# Shaping a nanobody against an Hsp90 activator homologue

The target is the Activator of Hsp90 ATPase homologue 1/2-like C-terminal domain-containing protein from Actinomycetes.

Target sequence: MDLRCEPPRLLKVSWLYGEDPGFSEVEVRLSSQDGGTLLELRHTAEVPPEMWSGYGPGAVGVGWDLAFLGLGLHLSGAPQIDENTFHRTDEGRRFITAACRAWGRAHEAAGGPPDQVAATVANTITFYAPEGEPV

Starting nanobody, numbered sequentially along the chain: QVQLVESGGALVQPGGSLRLSCAASGFISGMLLIRWYRQAPGKEREWVAGMVVVGGTTSYEDSVKGRFTISRDDARNTVYLQMNSLKPEDTAVYYCNVIRWGSYWGQGTQVTVSS

The predicted pose of the binder on its target:
Amino acid sequence: MDLRCEPPRLLKVSWLYGEDPGFSEVEVRLSSQDGGTLLELRHTAEVPPEMWSGYGPGAVGVGWDLAFLGLGLHLSGAPQIDENTFHRTDEGRRFITAACRAWGRAHEAAGGPPDQVAATVANTITFYAPEGEPV
Amino acid sequence: QVQLVESGGALVQPGGSLRLSCAASGFISGMLLIRWYRQAPGKEREWVAGMVVVGGTTSYEDSVKGRFTISRDDARNTVYLQMNSLKPEDTAVYYCNVIRWGSYWGQGTQVTVSS
Repeated sequence: MDLRCEPPRLLKVSWLYGEDPGFSEVEVRLSSQDGGTLLELRHTAEVPPEMWSGYGPGAVGVGWDLAFLGLGLHLSGAPQIDENTFHRTDEGRRFITAACRAWGRAHEAAGGPPDQVAATVANTITFYAPEGEPV
Repeated sequence: QVQLVESGGALVQPGGSLRLSCAASGFISGMLLIRWYRQAPGKEREWVAGMVVVGGTTSYEDSVKGRFTISRDDARNTVYLQMNSLKPEDTAVYYCNVIRWGSYWGQGTQVTVSS
């Protein structure tokens, strides 16, 4: 569902994925900054309690981080990453681990209890960079 | 994208047991969350059990704790709900639900607990 579009500066859409009946909305805003373009993405959604307690913000947030990495590679003309194998490379594991930990810091700053935050970070690292998966 | 098919629903006497299955077209290990819901006639669909796939932490609605167990078999891409000590109030259509980038539902399987 498209809610608002102000090219080239603003796009706001319903972000319904699969058979999800709940609220989910993505807003993308572009603005000029320092001779380039700043892209801001805001994803607002109703989150199942088990998703939040198990993964915190990183379940969705790291997915967006990987999407933006892909966008950056595309815009620079670099080869695309293979999302099925990126997590097995040293660079991929470092990127994913850093992203998961950054979402943990944001979660803690927003009031997340440290022990719960740590557990959710570990879970998102395991989800996005699983060990022992064959190539 | 993800398709889910529940099976195992049946007519059973109070105190009996059933095992529900949910076969998935995608990898269960690639999901964030696995859940079971149920809907009795004239009622809203209600959450029954859930599993955080990473780490395997499970949770249950109070009325089924100790009687129901959610589990999975990654090799068969199947989620289970073991239902013991069944009561007439457990009569419902049971739905499997998985979450990754979206929420996906099966079509349901009927469980009837009656003498």

Every structure and binding outcome here is a computational prediction, with nothing measured experimentally.

## The binder's loops around target M51 and Y55

Problem 1. Binder L32 lies against target M51, Y55, A59 and F127, and binder V54 against target Y55, N123, T126 and F127. Binder R35 forms a salt bridge with target E50. How should L32F/R35V/V54L rank against the starting design?

Solution. Far below it in predicted binding, with no dependable placement on the target. Crowding or the lost charge could be responsible, but the mutations cannot be separated. The starting design remains the current lead.

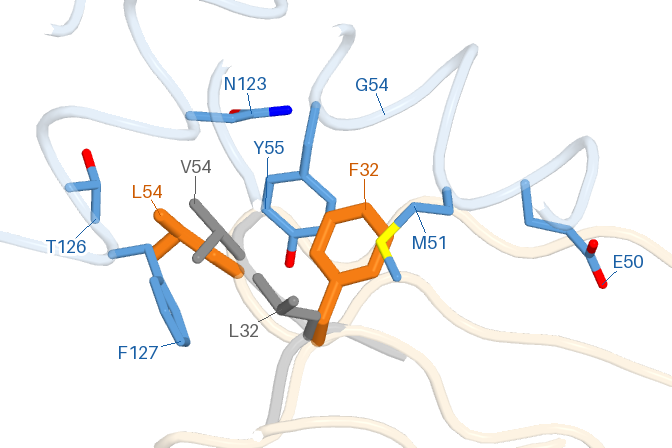
L32F and V54L are overlaid on the earlier pose near target M51, Y55 and F127, with old side chains gray, new ones orange and target residues blue. Dashes in these pictures mark polar contacts in a single prediction; the text follows the consensus of the predictions, so the two can differ.

Problem 2. In the binder's CDR3, I99 touches target M51. Would you expect I99Y to help the binder engage?

Solution. Yes, it is predicted to help, and I99Y is carried forward. Tyrosine reaches target P48 as well as M51, while binder W101 trades target G63 for M51, A59 and V60. The broad ring probably covers more surface and helps seat the nearby tryptophan.

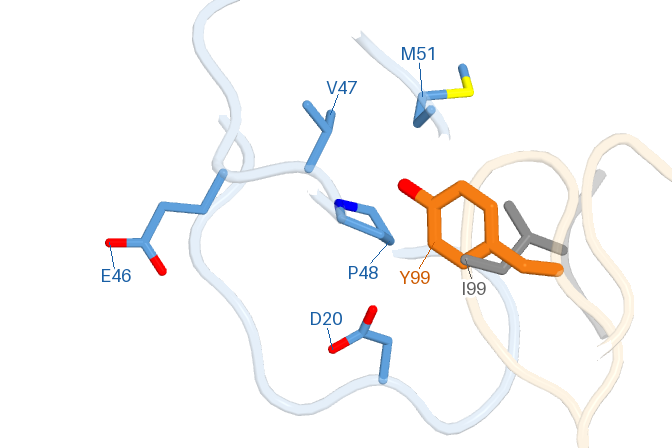
I99Y is shown beside target P48 and M51.

Problem 3. Binder R35 touches target P48, binder Y99 meets target P48 and M51, and binder R100 rests on target F127. Is R35S/Y99S/R100S at least as good as the current lead?

Solution. No, it is predicted to fall far short, and its bound position is uncertain. Serine is probably too small to replace the packing of these large side chains.

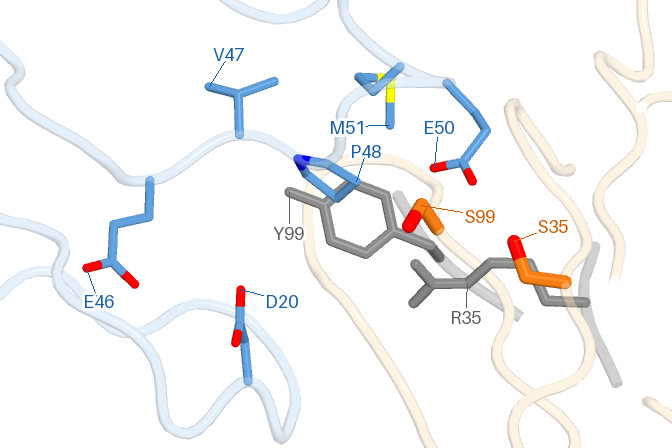
Y99S and R35S appear with target P48, E50 and M51.

Problem 4. In CDR2, binder V52 contacts target G54 and Y55, while binder V54 covers target Y55, N123, T126 and F127. Binder I34 has no lasting contact, and binder G102 grazes target Y17 and D20. Does I34L/V52P/V54L/G102N strengthen the hold?

Solution. Yes, predicted binding strengthens, and all four mutations enter the current lead. Proline adds contact with target E50, and binder L54 adds a backbone hydrogen bond to target N123. Binder L34 and N102 make no persistent contact.

Elsewhere, target D20 gains a salt bridge from binder R35 and a hydrogen bond from binder Y37, and binder T57 gains a backbone bond to target S53. Some CDR1 packing against target P48 and M51 disappears. Proline may shape CDR2 to accommodate the longer leucine, though credit belongs to the set.

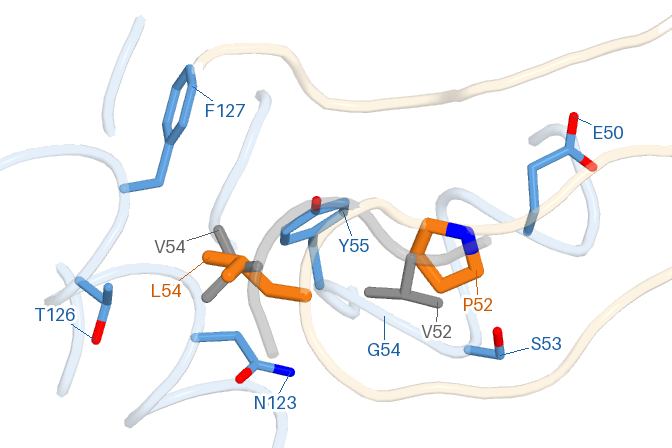
V54L and V52P face target E50, Y55, N123 and F127.

## The nonpolar contacts of CDR1 and CDR2

Problem 5. Binder L32 contacts target Y55 and F127, and binder L33 contacts target E50 and M51. Binder G56 skims target S53, G54 and N123, while binder S59 meets target P49. What will L32F/L33D/G56F/S59D do to complex formation?

Solution. It is predicted to be strongly disfavoured, and no reliable arrangement emerges. Aspartate at binder position 33 may repel target E50, and the phenylalanines may lack room.

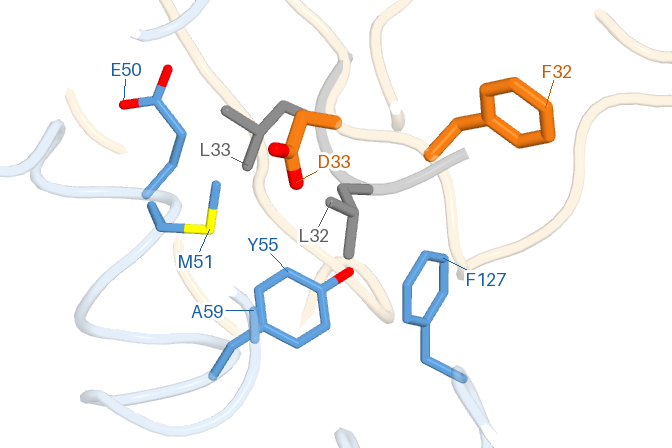
L32F and L33D are overlaid on the earlier pose near target E50, M51 and Y55.

Problem 6. Binder L32 and L54 share target Y55 and F127. Binder Y99 meets target Y17 and M51, and the binder's own M51 brushes target E50. Where should L32R/M51K/L54W/Y99S rank against the current lead?

Solution. Far below it in computed binding, with no clear docking position. Added charge, extra bulk and a missing ring could each disturb this largely nonpolar packing.

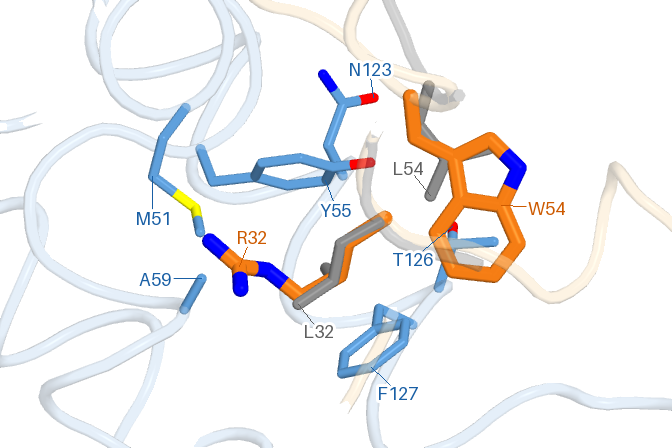
L54W and L32R are overlaid on the earlier pose beside target Y55, N123 and F127.

Problem 7. Binder T57, in CDR2, makes a backbone hydrogen bond with target S53. Would you expect T57N to help engagement?

Solution. No, predicted engagement is about the same, so the current lead keeps threonine. Asparagine preserves the bond and adds packing against target S53, apparently too little to matter.

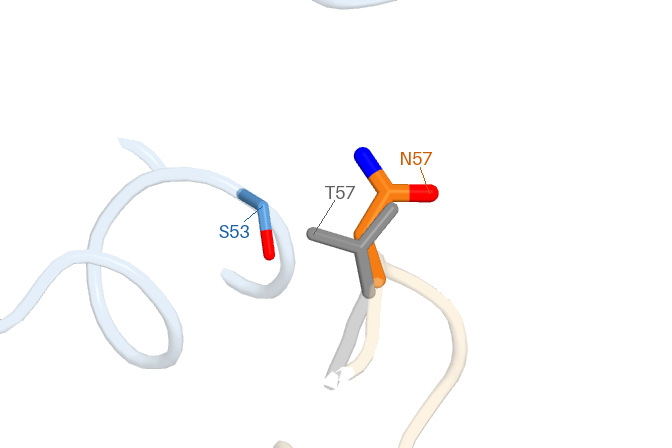
T57N sits beside target S53.

Problem 8. Binder R35 pairs with target D20 and touches target E50. Binder P52 fits against target E50, G54 and Y55, and binder Y99 against target Y17 and M51. Does R35S/P52E/Y99A clear the bar set by the current lead?

Solution. No, it is predicted to miss by a wide margin, without a trustworthy bound structure. Losing a salt bridge and a ring while placing an acid near target E50 offers several possible causes.

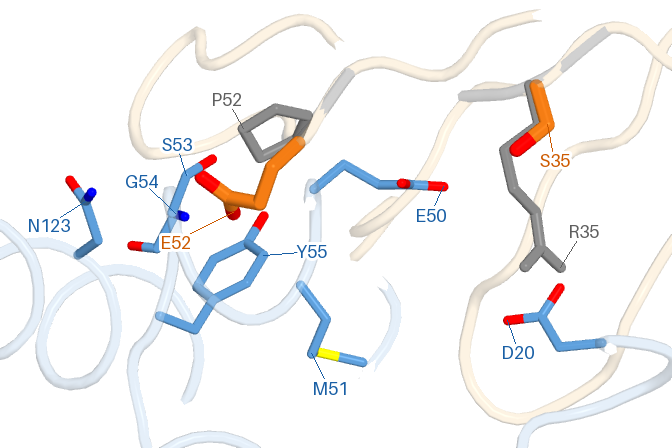
P52E and R35S are overlaid on the earlier pose near target D20, E50 and Y55.

Problem 9. Consider binder P52 alone, against target E50, G54 and Y55. Does P52V, which restores the starting residue, strengthen binding?

Solution. No, predicted binding becomes much weaker, and the binder cannot be reliably placed. Proline restricts the backbone, and this version of CDR2 may need that constraint, although earlier versions tolerate valine.

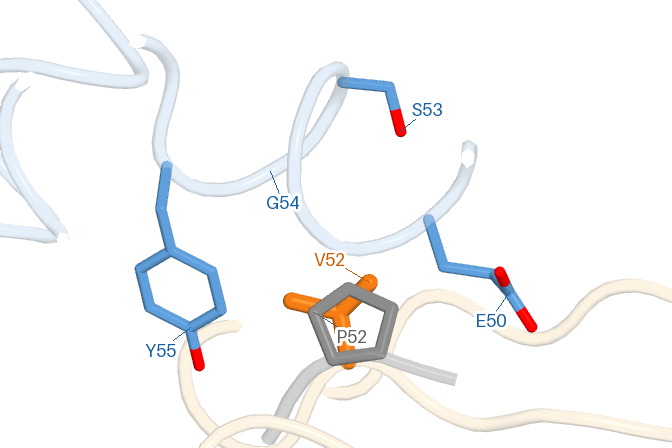
P52V is drawn with target E50, G54 and Y55.

Problem 10. Binder P52 and L54 both touch target Y55, with the leucine's backbone also bonding to target N123. Binder M31 grazes target Y55 and F127, and binder N102 has no steady partner. How will M31I/P52V/L54V/N102G affect complex formation?

Solution. It is predicted to be disfavoured, so the current lead stands. The backbone bond to target N123 disappears, as do the links from binder R35 and Y37 to target D20 and from binder V53 to target Y55. Some CDR1 packing returns.

The setback is smaller than with P52V alone. Perhaps binder V52 is easier to accommodate beside V54 than beside L54, which would also fit the first trial, though other mutations cloud both comparisons.

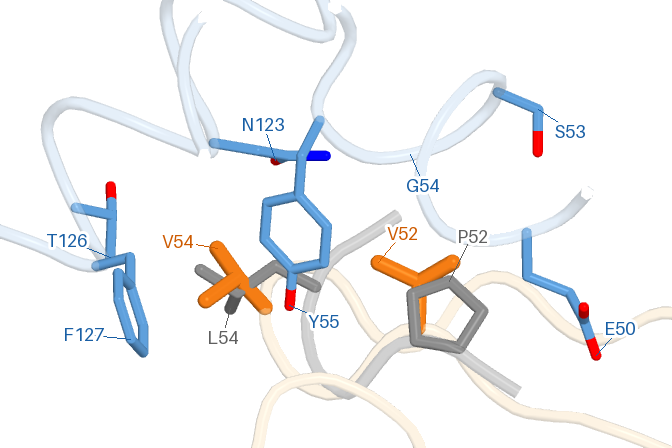
L54V and P52V appear against target E50, Y55, N123 and F127.

## The target's Y17 to D20 loop

Problem 11. Binder R35, at the end of CDR1, forms a salt bridge with target D20 and leans on target E50. How should R35T rank against the current lead?

Solution. Far below it in predicted binding, with no convincing complex. This trial isolates the arginine, whose reach and positive charge probably suit its two acidic neighbours. Threonine offers neither property.

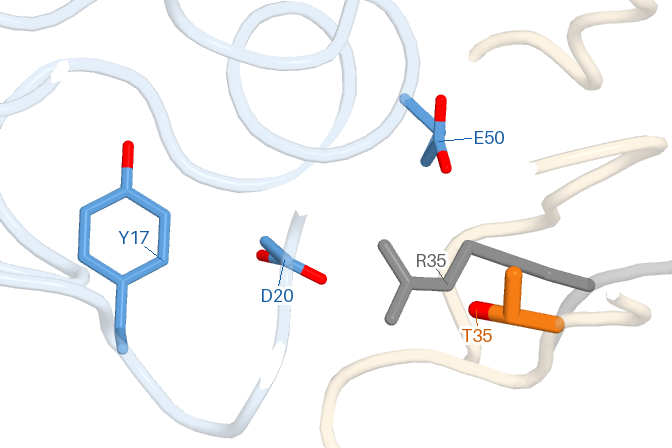
R35T is shown among target Y17, D20 and E50.

Problem 12. Binder Y99 rests against target Y17 and M51. Would you expect Y99I to help in this setting?

Solution. No, it is predicted to hinder engagement greatly, and tyrosine stays. Isoleucine keeps target Y17 but loses target M51. Binder W101 leaves target A59 and V60 for Y128, and binder W105 loses its hydrogen bond to target E19. As in the second trial, tyrosine seems to support the seating of CDR3 beyond its own contacts.

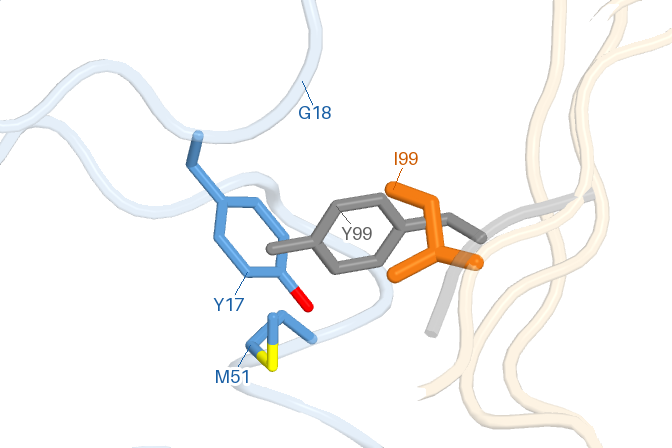
Y99I lies near target Y17, G18 and M51.

## CDR1, its neighbours and the target's C-terminal region

Problem 13. Binder I28 has no stable contact, binder G30 only brushes target F127, and binder T57 has its backbone bond to target S53. Does I28T/G30I/T57N at least match the current lead?

Solution. Yes, it surpasses it in predicted binding, and all three mutations are kept. Binder I30 nestles against target T126, F127 and P134, binder T28 grazes target E133 and P134, and binder N57 adds packing against target S53. Binder G55 gains a backbone bond to target N123. Meanwhile, binder Y99 shifts from target Y17 to D20, which loses its bond to binder Y37.

Placing a nonpolar side chain where glycine has none is the likeliest explanation, since T57N alone changes little, but G30I is not isolated.

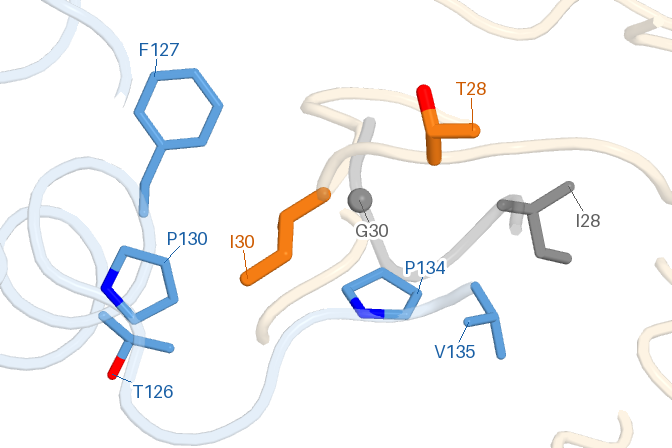
G30I and I28T are shown with target T126, F127 and P134.

Problem 14. Binder L32 sits among target M51, Y55 and F127, with a backbone hydrogen bond to that tyrosine. Does L32E tighten the hold?

Solution. No, modelled binding is far weaker, and no credible placement remains. Burying a carboxylate among methionine and aromatic rings probably strips away its water without supplying a countercharge.

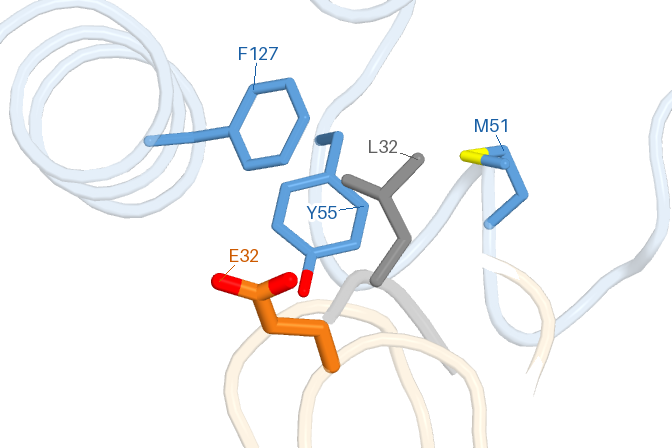
L32E is overlaid on the earlier pose among target M51, Y55 and F127.

Problem 15. Binder F27 and T28 lightly touch the target's tail around P134, and binder S103 skims target D20. Binder P52 contacts target E50, G54 and Y55. What do you predict for complex formation with F27T/T28D/P52G/S103Y?

Solution. It is predicted to be heavily disfavoured, with the binding geometry unresolved. Glycine may loosen CDR2, consistent with the sensitivity to P52V, although the other mutations may contribute.

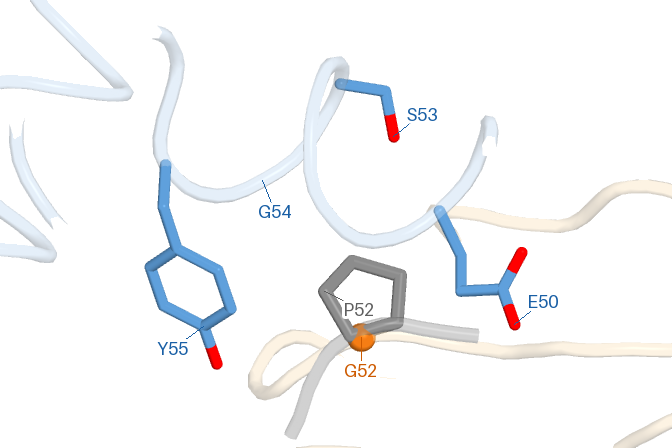
P52G is overlaid on the earlier pose beside target E50, G54 and Y55.

Problem 16. Binder R35 pairs with target D20. Binder F27 grazes target P134 and V135, and binder G56 grazes target S53 and G54. Where should F27A/R35G/G56H rank against the current lead?

Solution. Far below it in predicted binding, with no well-defined complex. Given R35T, losing the arginine could be enough, so the other two mutations cannot be judged.

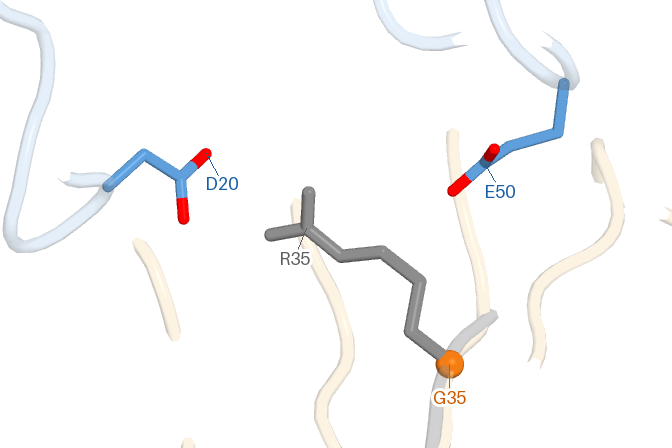
R35G is overlaid on the earlier pose near target D20 and E50.

## The whole interface

The best design comes from trial 13 and carries I28T/G30I/I34L/V52P/V54L/T57N/I99Y/G102N. It is predicted to bind far better than the start, with a confidently modelled interface.

Final sequence: QVQLVESGGALVQPGGSLRLSCAASGFTSIMLLLRWYRQAPGKEREWVAGMPVLGGNTSYEDSVKGRFTISRDDARNTVYLQMNSLKPEDTAVYYCNVYRWNSYWGQGTQVTVSS

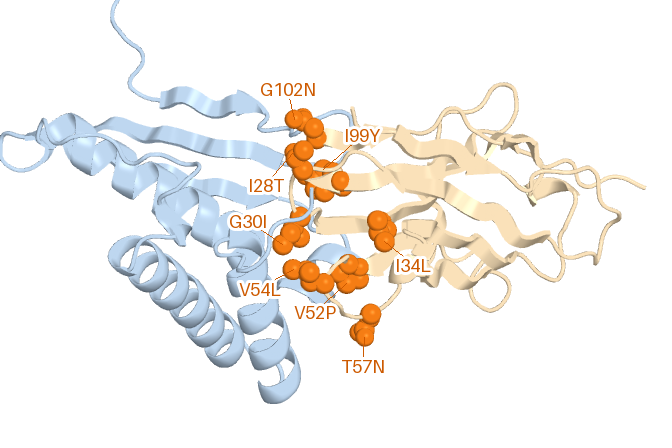
The final complex shows the target in pale blue and the binder in pale orange, with side chains that differ from the start as orange spheres.

The predictions favour aliphatic side chains over the target patch around M51, Y55, T126 and F127. Binder I30, L32, L33 and L54 supply them, though only L32 is tested alone. In CDR2, they favour proline at binder position 52 alongside L54, with backbone hydrogen bonds to target S53, Y55 and N123. Binder position 57 accepts threonine or asparagine.

They also favour a long, positive arginine at binder position 35, near target D20 and E50, and an aromatic tyrosine at position 99, which appears to help binder W101 reach target A59 and V60. They argue against shortening either side chain, replacing that proline, or putting charge into the nonpolar patch. Extra aromatic bulk at binder positions 32, 54 and 56 also looks risky, although that warning rests only on combined mutations.